An arginine stands out from a β-strand of the target, a DUF5666 domain-containing protein, offering a positive charge and a long stem to pack against. More arginines lie across the same sheet, around a patch of valine and threonine. We follow a 63-residue helical minibinder as it is mutated against this surface. All structures and outcomes here are computed predictions, and none has been tested by experiment.

Target sequence: MNLSRRILPVMLLLPAAAMAQQPARRGPNGGPVVTADGHPIELVLSGTTLTLFVSEENGRPMSSARANGRVTVQAAGQTATVTLAPAEPNRLVGTLAAPLAPGARVVFTGTLSDGHRVTARYVVE

Starting binder: DPEAAYEAGEALYRKLRNPELKRQLAKILEGFREKIDAGADDDDLEPFPILVAFVYEDYLAEQ

Computed backbone of the complex, before any changes:
Amino acid sequence: MNLSRRILPVMLLLPAAAMAQQPARRGPNGGPVVTADGHPIELVLSGTTLTLFVSEENGRPMSSARANGRVTVQAAGQTATVTLAPAEPNRLVGTLAAPLAPGARVVFTGTLSDGHRVTARYVVE
Amino acid sequence: DPEAAYEAGEALYRKLRNPELKRQLAKILEGFREKIDAGADDDDLEPFPILVAFVYEDYLAEQ
């Protein structure tokens, strides 16, 4: 029995851990993207303004004119629901009581302009 | 069924040992109860089982 074939190549050829760390998916506006029922939806936070950018299944901007929805946020021991307003061409916008810290959880529930009810969840980075 | 989802959240609360996860879940359940009792619509109710699931995922990651 020859053990030399079994130990050296395996331990030294293990792949770099970088392949096990997939990058977070980010959209054109720098925020995380969640695909809900085939529609990419990007969450962007700026101060107390929360913006969702809604997209068609092919990734092009989707009209928000007939869209509606809410976000429910859980942060720092608070839970709150915020109603979103459509902002053309493809945004739903809401105002938070306070900025969200990293680790906050955001759940969007709403209806897109094509009538699909969708849900998306995010963790703030 | 919101009441059933609320009861599942309570069952998770009894399993948790991590005080921070228990505190987060207590606040989630408090908000969920408020919405249920107010007769809130699906858009206001549906997020709460998802928030409970976030806590459950954190619990599983600790096991």

Mutations are always in the binder. Residues numbered above 63 belong to the target, and lower numbers are the binder's unless marked otherwise.

In the starting model, the target's Arg70 forms salt bridges with the binder's Asp41, in a loop, and Asp44, in helix 3. Along that helix, Asp43 and Glu46 pair with Arg117, Glu57 with Arg121, and Asp58 with Arg105. Between these charges, Pro47, Ile50 and Leu51 cover Val107, while helix 2 lies against Gln74 and Gly77.

Each variant is compared with the reference, the best design so far, and only favored mutations are carried forward.

## Variant 1: helix 2 and the loop

K27F+I28V+D41N is strongly disfavored by the calculation. Phe27 and Val28 keep their predecessors' contacts with Gly77 and Gln74. Asn41, however, is neutral and loses the salt bridge to Arg70, and nearby Asp43 lets go of Arg70 and Thr109. The missing charge is a plausible cause, although three simultaneous mutations leave that unproven.

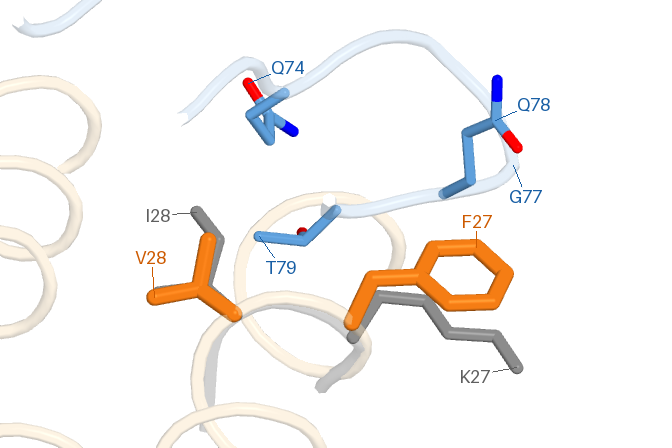
K27F and I28V beside the target's Gln74, Gly77, Gln78 and Thr79, with old side chains in gray, new ones in orange and target residues in blue. These views use one predicted model apiece and draw its polar contacts as dashes; the text counts only contacts that most of the models share.

## Variant 2: both ends of helix 3

The calculation strongly disfavors D44Y+F54K. Asp44 pairs with Arg70 in the reference, and Phe54 rests on Arg105, Arg121 and Val123. The variant cannot be placed reliably on the target, so there are no new contacts to read. Removing an acid near one arginine and putting a positive charge among others could each be costly.

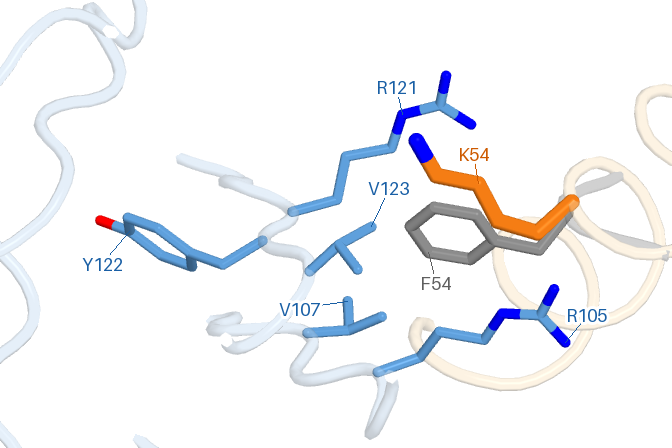
F54K, laid onto the earlier pose, with the target's Arg105, Val107, Arg121 and Val123.

## Variant 3: positions 28 and 54

I28V+F54W is favored by the calculation and becomes the reference. Val28 still touches Gln74. Trp54 keeps the phenylalanine's contacts and also reaches Tyr122, although Asp43 loses its packing on Thr109 and Ile50 on Arg121. A broad, electron-rich indole suits a surface lined by arginines, so tryptophan is the likelier contributor.

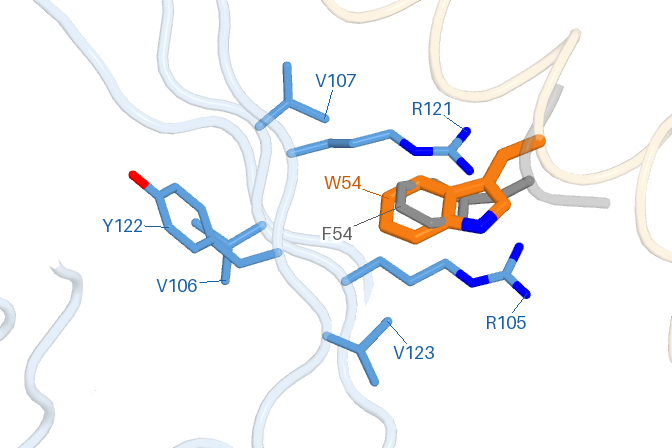
F54W among the target's Arg105, Val107, Arg121, Tyr122 and Val123.

## Variant 4: early helix 3

With E46Q+F48L, the calculation turns sharply against the design. Gln46 packs on Thr109 but gives up the glutamate's salt bridge to Arg117. Leu48 has no stable partner, whereas Phe48 lies on Thr79, and Asp43 also stops packing on Arg70. Both mutations remove an interaction, so either may be responsible.

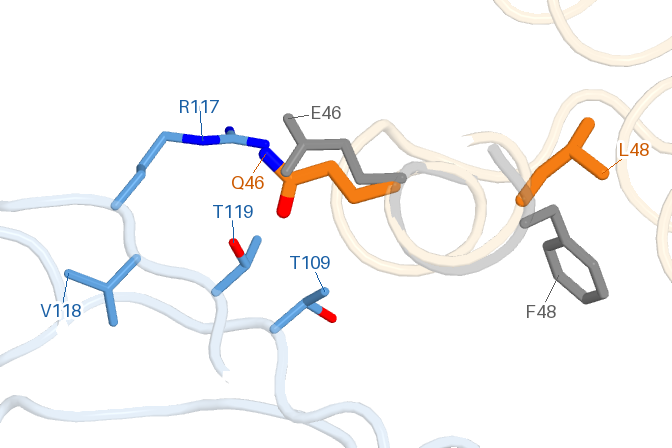
E46Q and F48L, with the old binder laid onto the new pose, and the target's Thr109, Arg117 and Thr119.

## Variant 5: the loop and position 54

D41S+W54F is heavily disfavored, and no trustworthy model of the complex emerges. Serine cannot replace the charge that Asp41 presents to Arg70, and phenylalanine offers less surface than tryptophan. Since the starting design docks with Phe54, suspicion falls mainly on position 41.

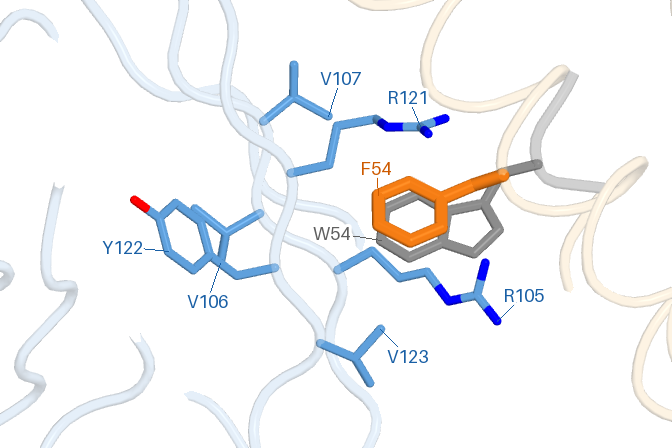
W54F with the target's Arg105, Val107, Arg121, Tyr122 and Val123.

## Variant 6: positions 47 and 57

The calculation disfavors P47Q+E57L. Gln47 retains the proline's packing on Thr72, Val107 and Thr109 and adds hydrogen bonds to both threonines, but Asp43 loses its backbone hydrogen bond to Thr109. Leu57 trades the Arg121 salt bridge for contact with the target's Met19, and Val52 and Ala53 meet the target's Met11 and Pro15. These new contacts apparently do not repay the losses.

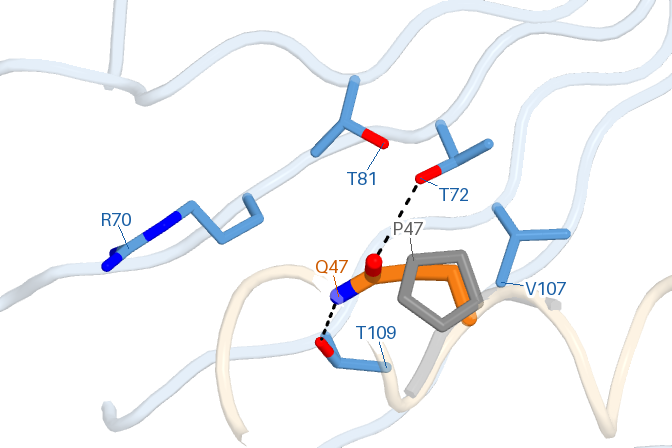
P47Q, with the old binder laid onto the new pose, near the target's Thr72, Val107 and Thr109.

## Variant 7: positions 24 and 54

Q24R+W54F is disfavored by the calculation. Arg24 keeps the backbone hydrogen bond that Gln24 makes to Gln74 and engages that residue further, but it brings a positive charge close to Arg105. Phe54 no longer reaches Tyr122. Charge repulsion and the smaller ring are both reasonable explanations.

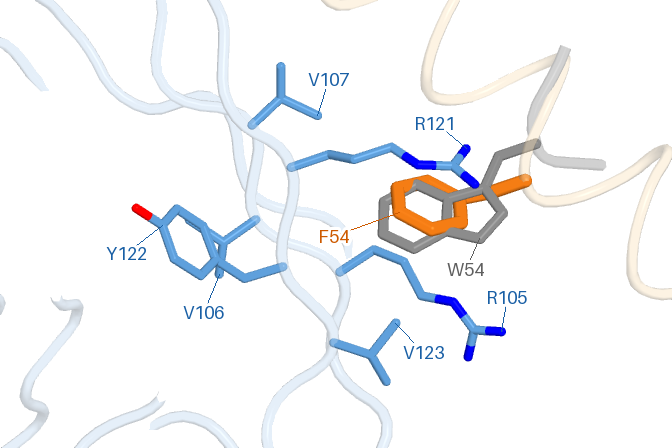
W54F against the target's Arg105, Arg121, Tyr122 and Val123.

## Variant 8: the acids late in helix 3

Exchanging the two acids, E57D+D58E, is strongly disfavored. Glu58 preserves the salt bridge to Arg105, but Asp57, one methylene shorter than glutamate, no longer pairs with Arg121. Leu51 also leaves Val107, and Trp54 exchanges Val123 for Val107. Net charge is unchanged, which suggests that the reach of each carboxylate matters.

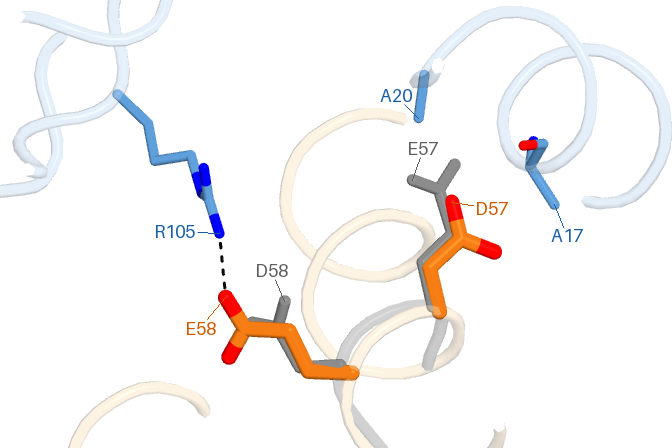
E57D and D58E, with the old binder laid onto the new pose, near the target's Ala17, Ala20 and Arg105.

## Variant 9: positions 43 and 58

The calculation disfavors D43P+D58S by a wide margin. Asp43 ties together Arg70, Thr109 and Arg117, whereas Pro43, with neither a charge nor a backbone NH, only grazes the arginines. Ser58 reduces the Arg105 salt bridge to a hydrogen bond. The binder shifts, parting Asp41 from Arg70 and Pro47 from Val107, as might follow from loosening both ends of the helix.

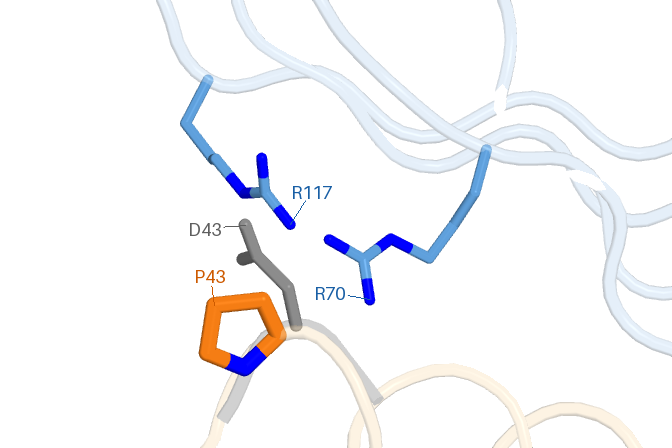
D43P, with the old binder laid onto the new pose, beside the target's Arg70 and Arg117.

## Variant 10: positions 27 and 50

K27S+I50V is favored, and the reference now carries both mutations. Where Lys27 only packs on Gly77, Ser27 also touches Gln78 and hydrogen-bonds to Thr79. Val50 stays on Val107 while giving up Thr119. Elsewhere, Gln24 packs on Gln74 and Asp43 gains a salt bridge to Arg70. Smaller side chains may let the helices settle better, though neither mutation is tested alone.

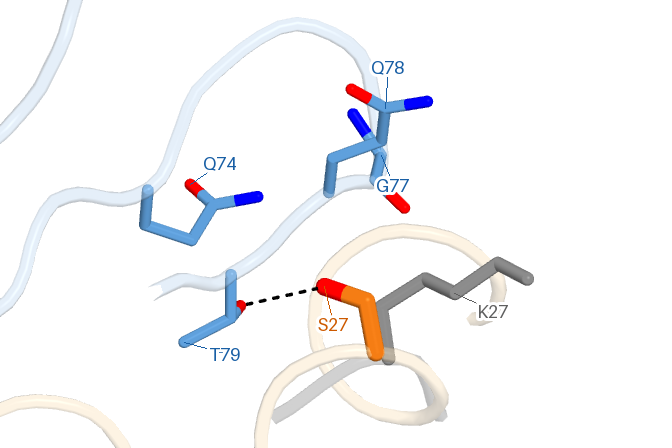
K27S beside the target's Gln74, Gly77, Gln78 and Thr79.

## Variant 11: positions 50 and 58

V50F+D58S is disfavored by the calculation. Phe50 leaves Val107 for Thr119 and Arg121, and Ser58 makes no lasting contact with Arg105. Leu51 also comes off Val107, and the salt bridges from Glu57 to Arg121 and Asp43 to Arg70 break. The ring may be too bulky here, but the lost acid could matter as well.

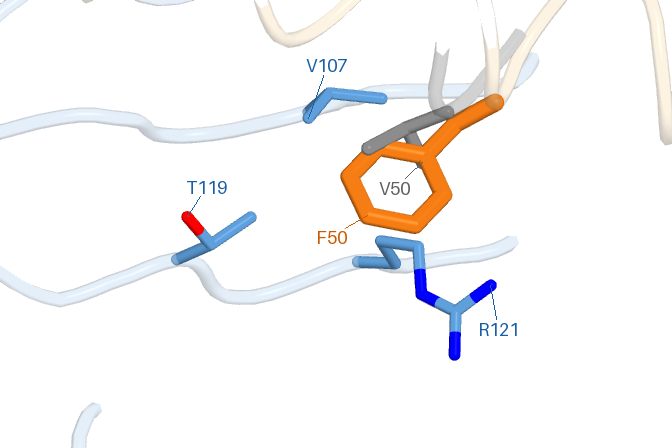
V50F with the target's Val107, Thr119 and Arg121.

## Variant 12: the turn into helix 3

The calculation also comes out against D41E+D42N. Glu41 keeps the negative charge yet fails to pair with Arg70, and Asn42 loses the aspartate's faint contact with Arg117. Asp43 detaches from Arg70 and loses its hydrogen bond to Thr109. This turn seems to depend on precise geometry as well as charge.

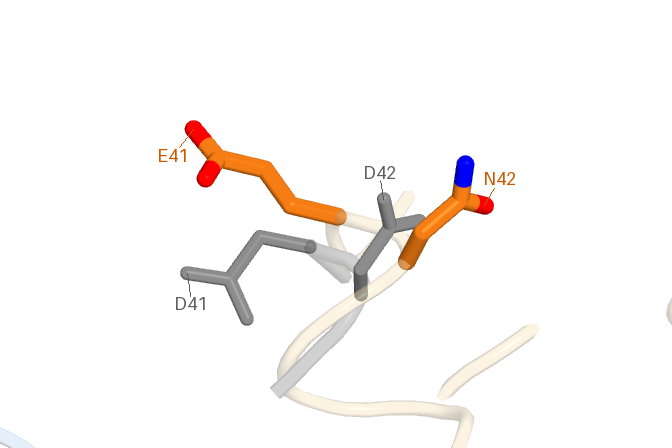
D41E and D42N, with the old binder laid onto the new pose and no target residue near enough to be drawn.

## Variant 13: positions 41 and 46

D41I+E46D is strongly disfavored, with no dependable docking to inspect. Isoleucine cannot form the salt bridge that Asp41 makes to Arg70, and aspartate may be too short to reach Arg117 as Glu46 does. Their separate effects are unknown.

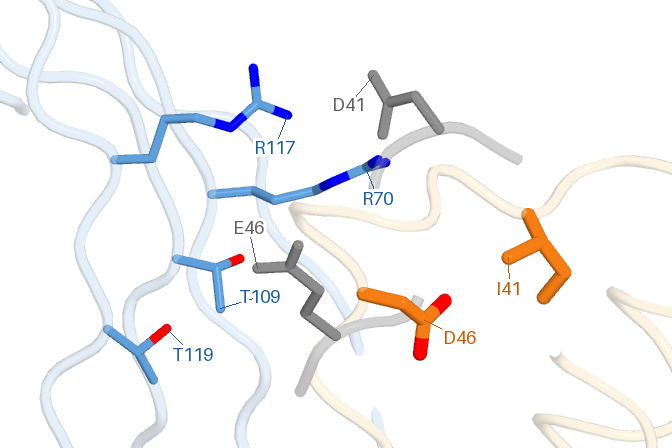
D41I and E46D with the target's Arg70, Thr109, Arg117 and Thr119.

## Variant 14: positions 44 and 57

For D44P+E57A, the calculation is again very unfavorable. Pro44 packs on Arg70 without the aspartate's salt bridge, and Ala57 abandons Arg121, just brushing the target's Met19. The binder moves, and Asp41 and Asp43 lose Arg70 too. The acids around this arginine may therefore support one another.

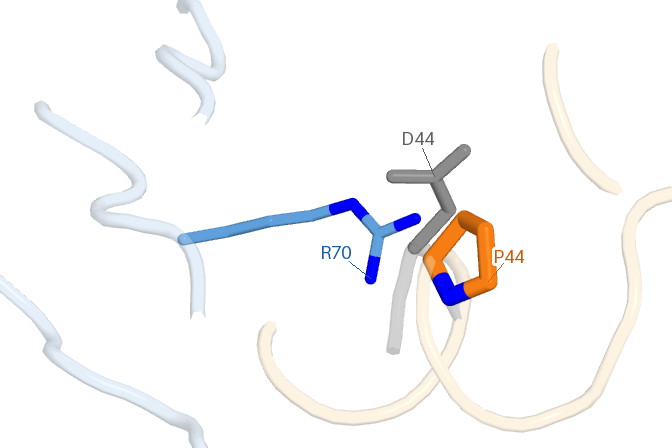
D44P, with the old binder laid onto the new pose, next to the target's Arg70.

## Variant 15: positions 35 and 54

The calculation strongly disfavors K35A+W54F. Ala35 loses only the lysine's marginal contact with Thr81, and Phe54 packs on Arg105, Arg121 and Val123, as Trp54 does in the reference. Nevertheless the binder shifts, separating Asp41 and Asp43 from Arg70. The contacts at the mutated positions do not explain this movement.

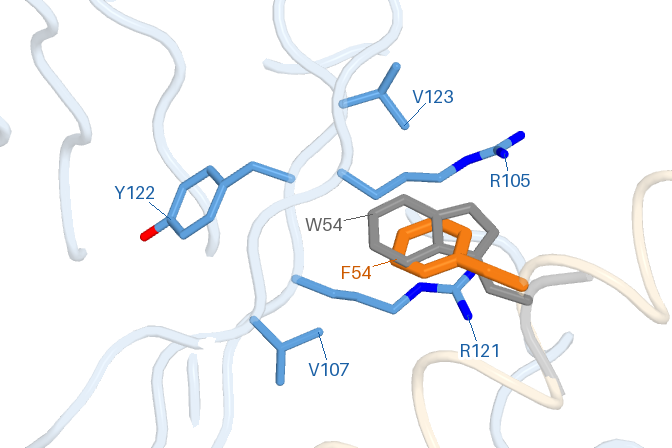
W54F, with the old binder laid onto the new pose, among the target's Arg105, Arg121, Tyr122 and Val123.

## Variant 16: positions 24, 28 and 59

Q24A+V28I+Y59W is favored by the calculation and becomes the reference. Ala24 gives up the glutamine's hydrogen bond and most of its contact with Gln74. Ile28, restoring the starting residue, packs on Gln74 and makes a backbone hydrogen bond to Thr79, both of which Val28 only skims. Arg23 now touches Gly77, while Trp59, like Tyr59, has no consistent target partner. A better-seated helix 2 could explain the gain, but no single mutation can be credited.

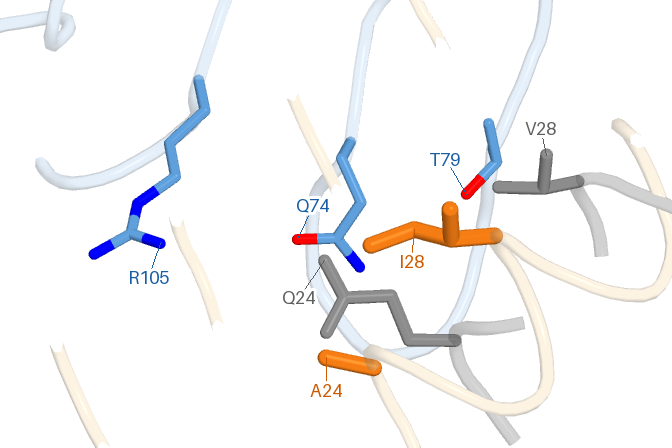
Q24A and V28I near the target's Gln74, Thr79 and Arg105.

## What the predictions favor

Variant 16 is the best design overall. It differs from the start by Q24A+K27S+I50V+F54W+Y59W, is strongly favored over it, and has a confidently predicted interface.

Final binder: DPEAAYEAGEALYRKLRNPELKRALASILEGFREKIDAGADDDDLEPFPVLVAWVYEDWLAEQ

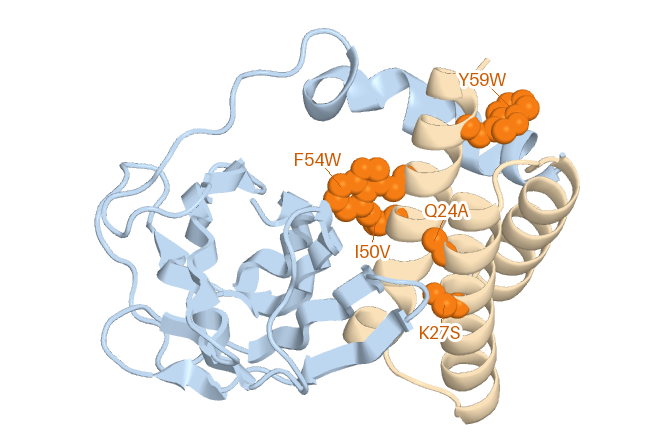
The final complex, with the target in pale blue, the binder in pale orange and side chains that differ from the start as orange spheres.

Because the mutations come in groups, lessons about single positions remain inferences. The predictions favor compact nonpolar side chains over Val107, namely Pro47, Val50 and Leu51, with Phe48 on Thr79 and a large aromatic, Trp54, against Arg105, Arg121 and Val123. On helix 2, they favor a small hydrogen-bonding Ser27 beside Thr79 and a branched Ile28 on Gln74.

Variants that neutralize an interface acid or change its length are consistently disfavored. Bulk at position 50 and positive charge at 24 or 54 also look best avoided. Above all, the predictions favor a carboxylate of suitable reach for each arginine: Asp41 and Asp44 for Arg70, Asp43 and Glu46 for Arg117, Glu57 for Arg121, and Asp58 for Arg105.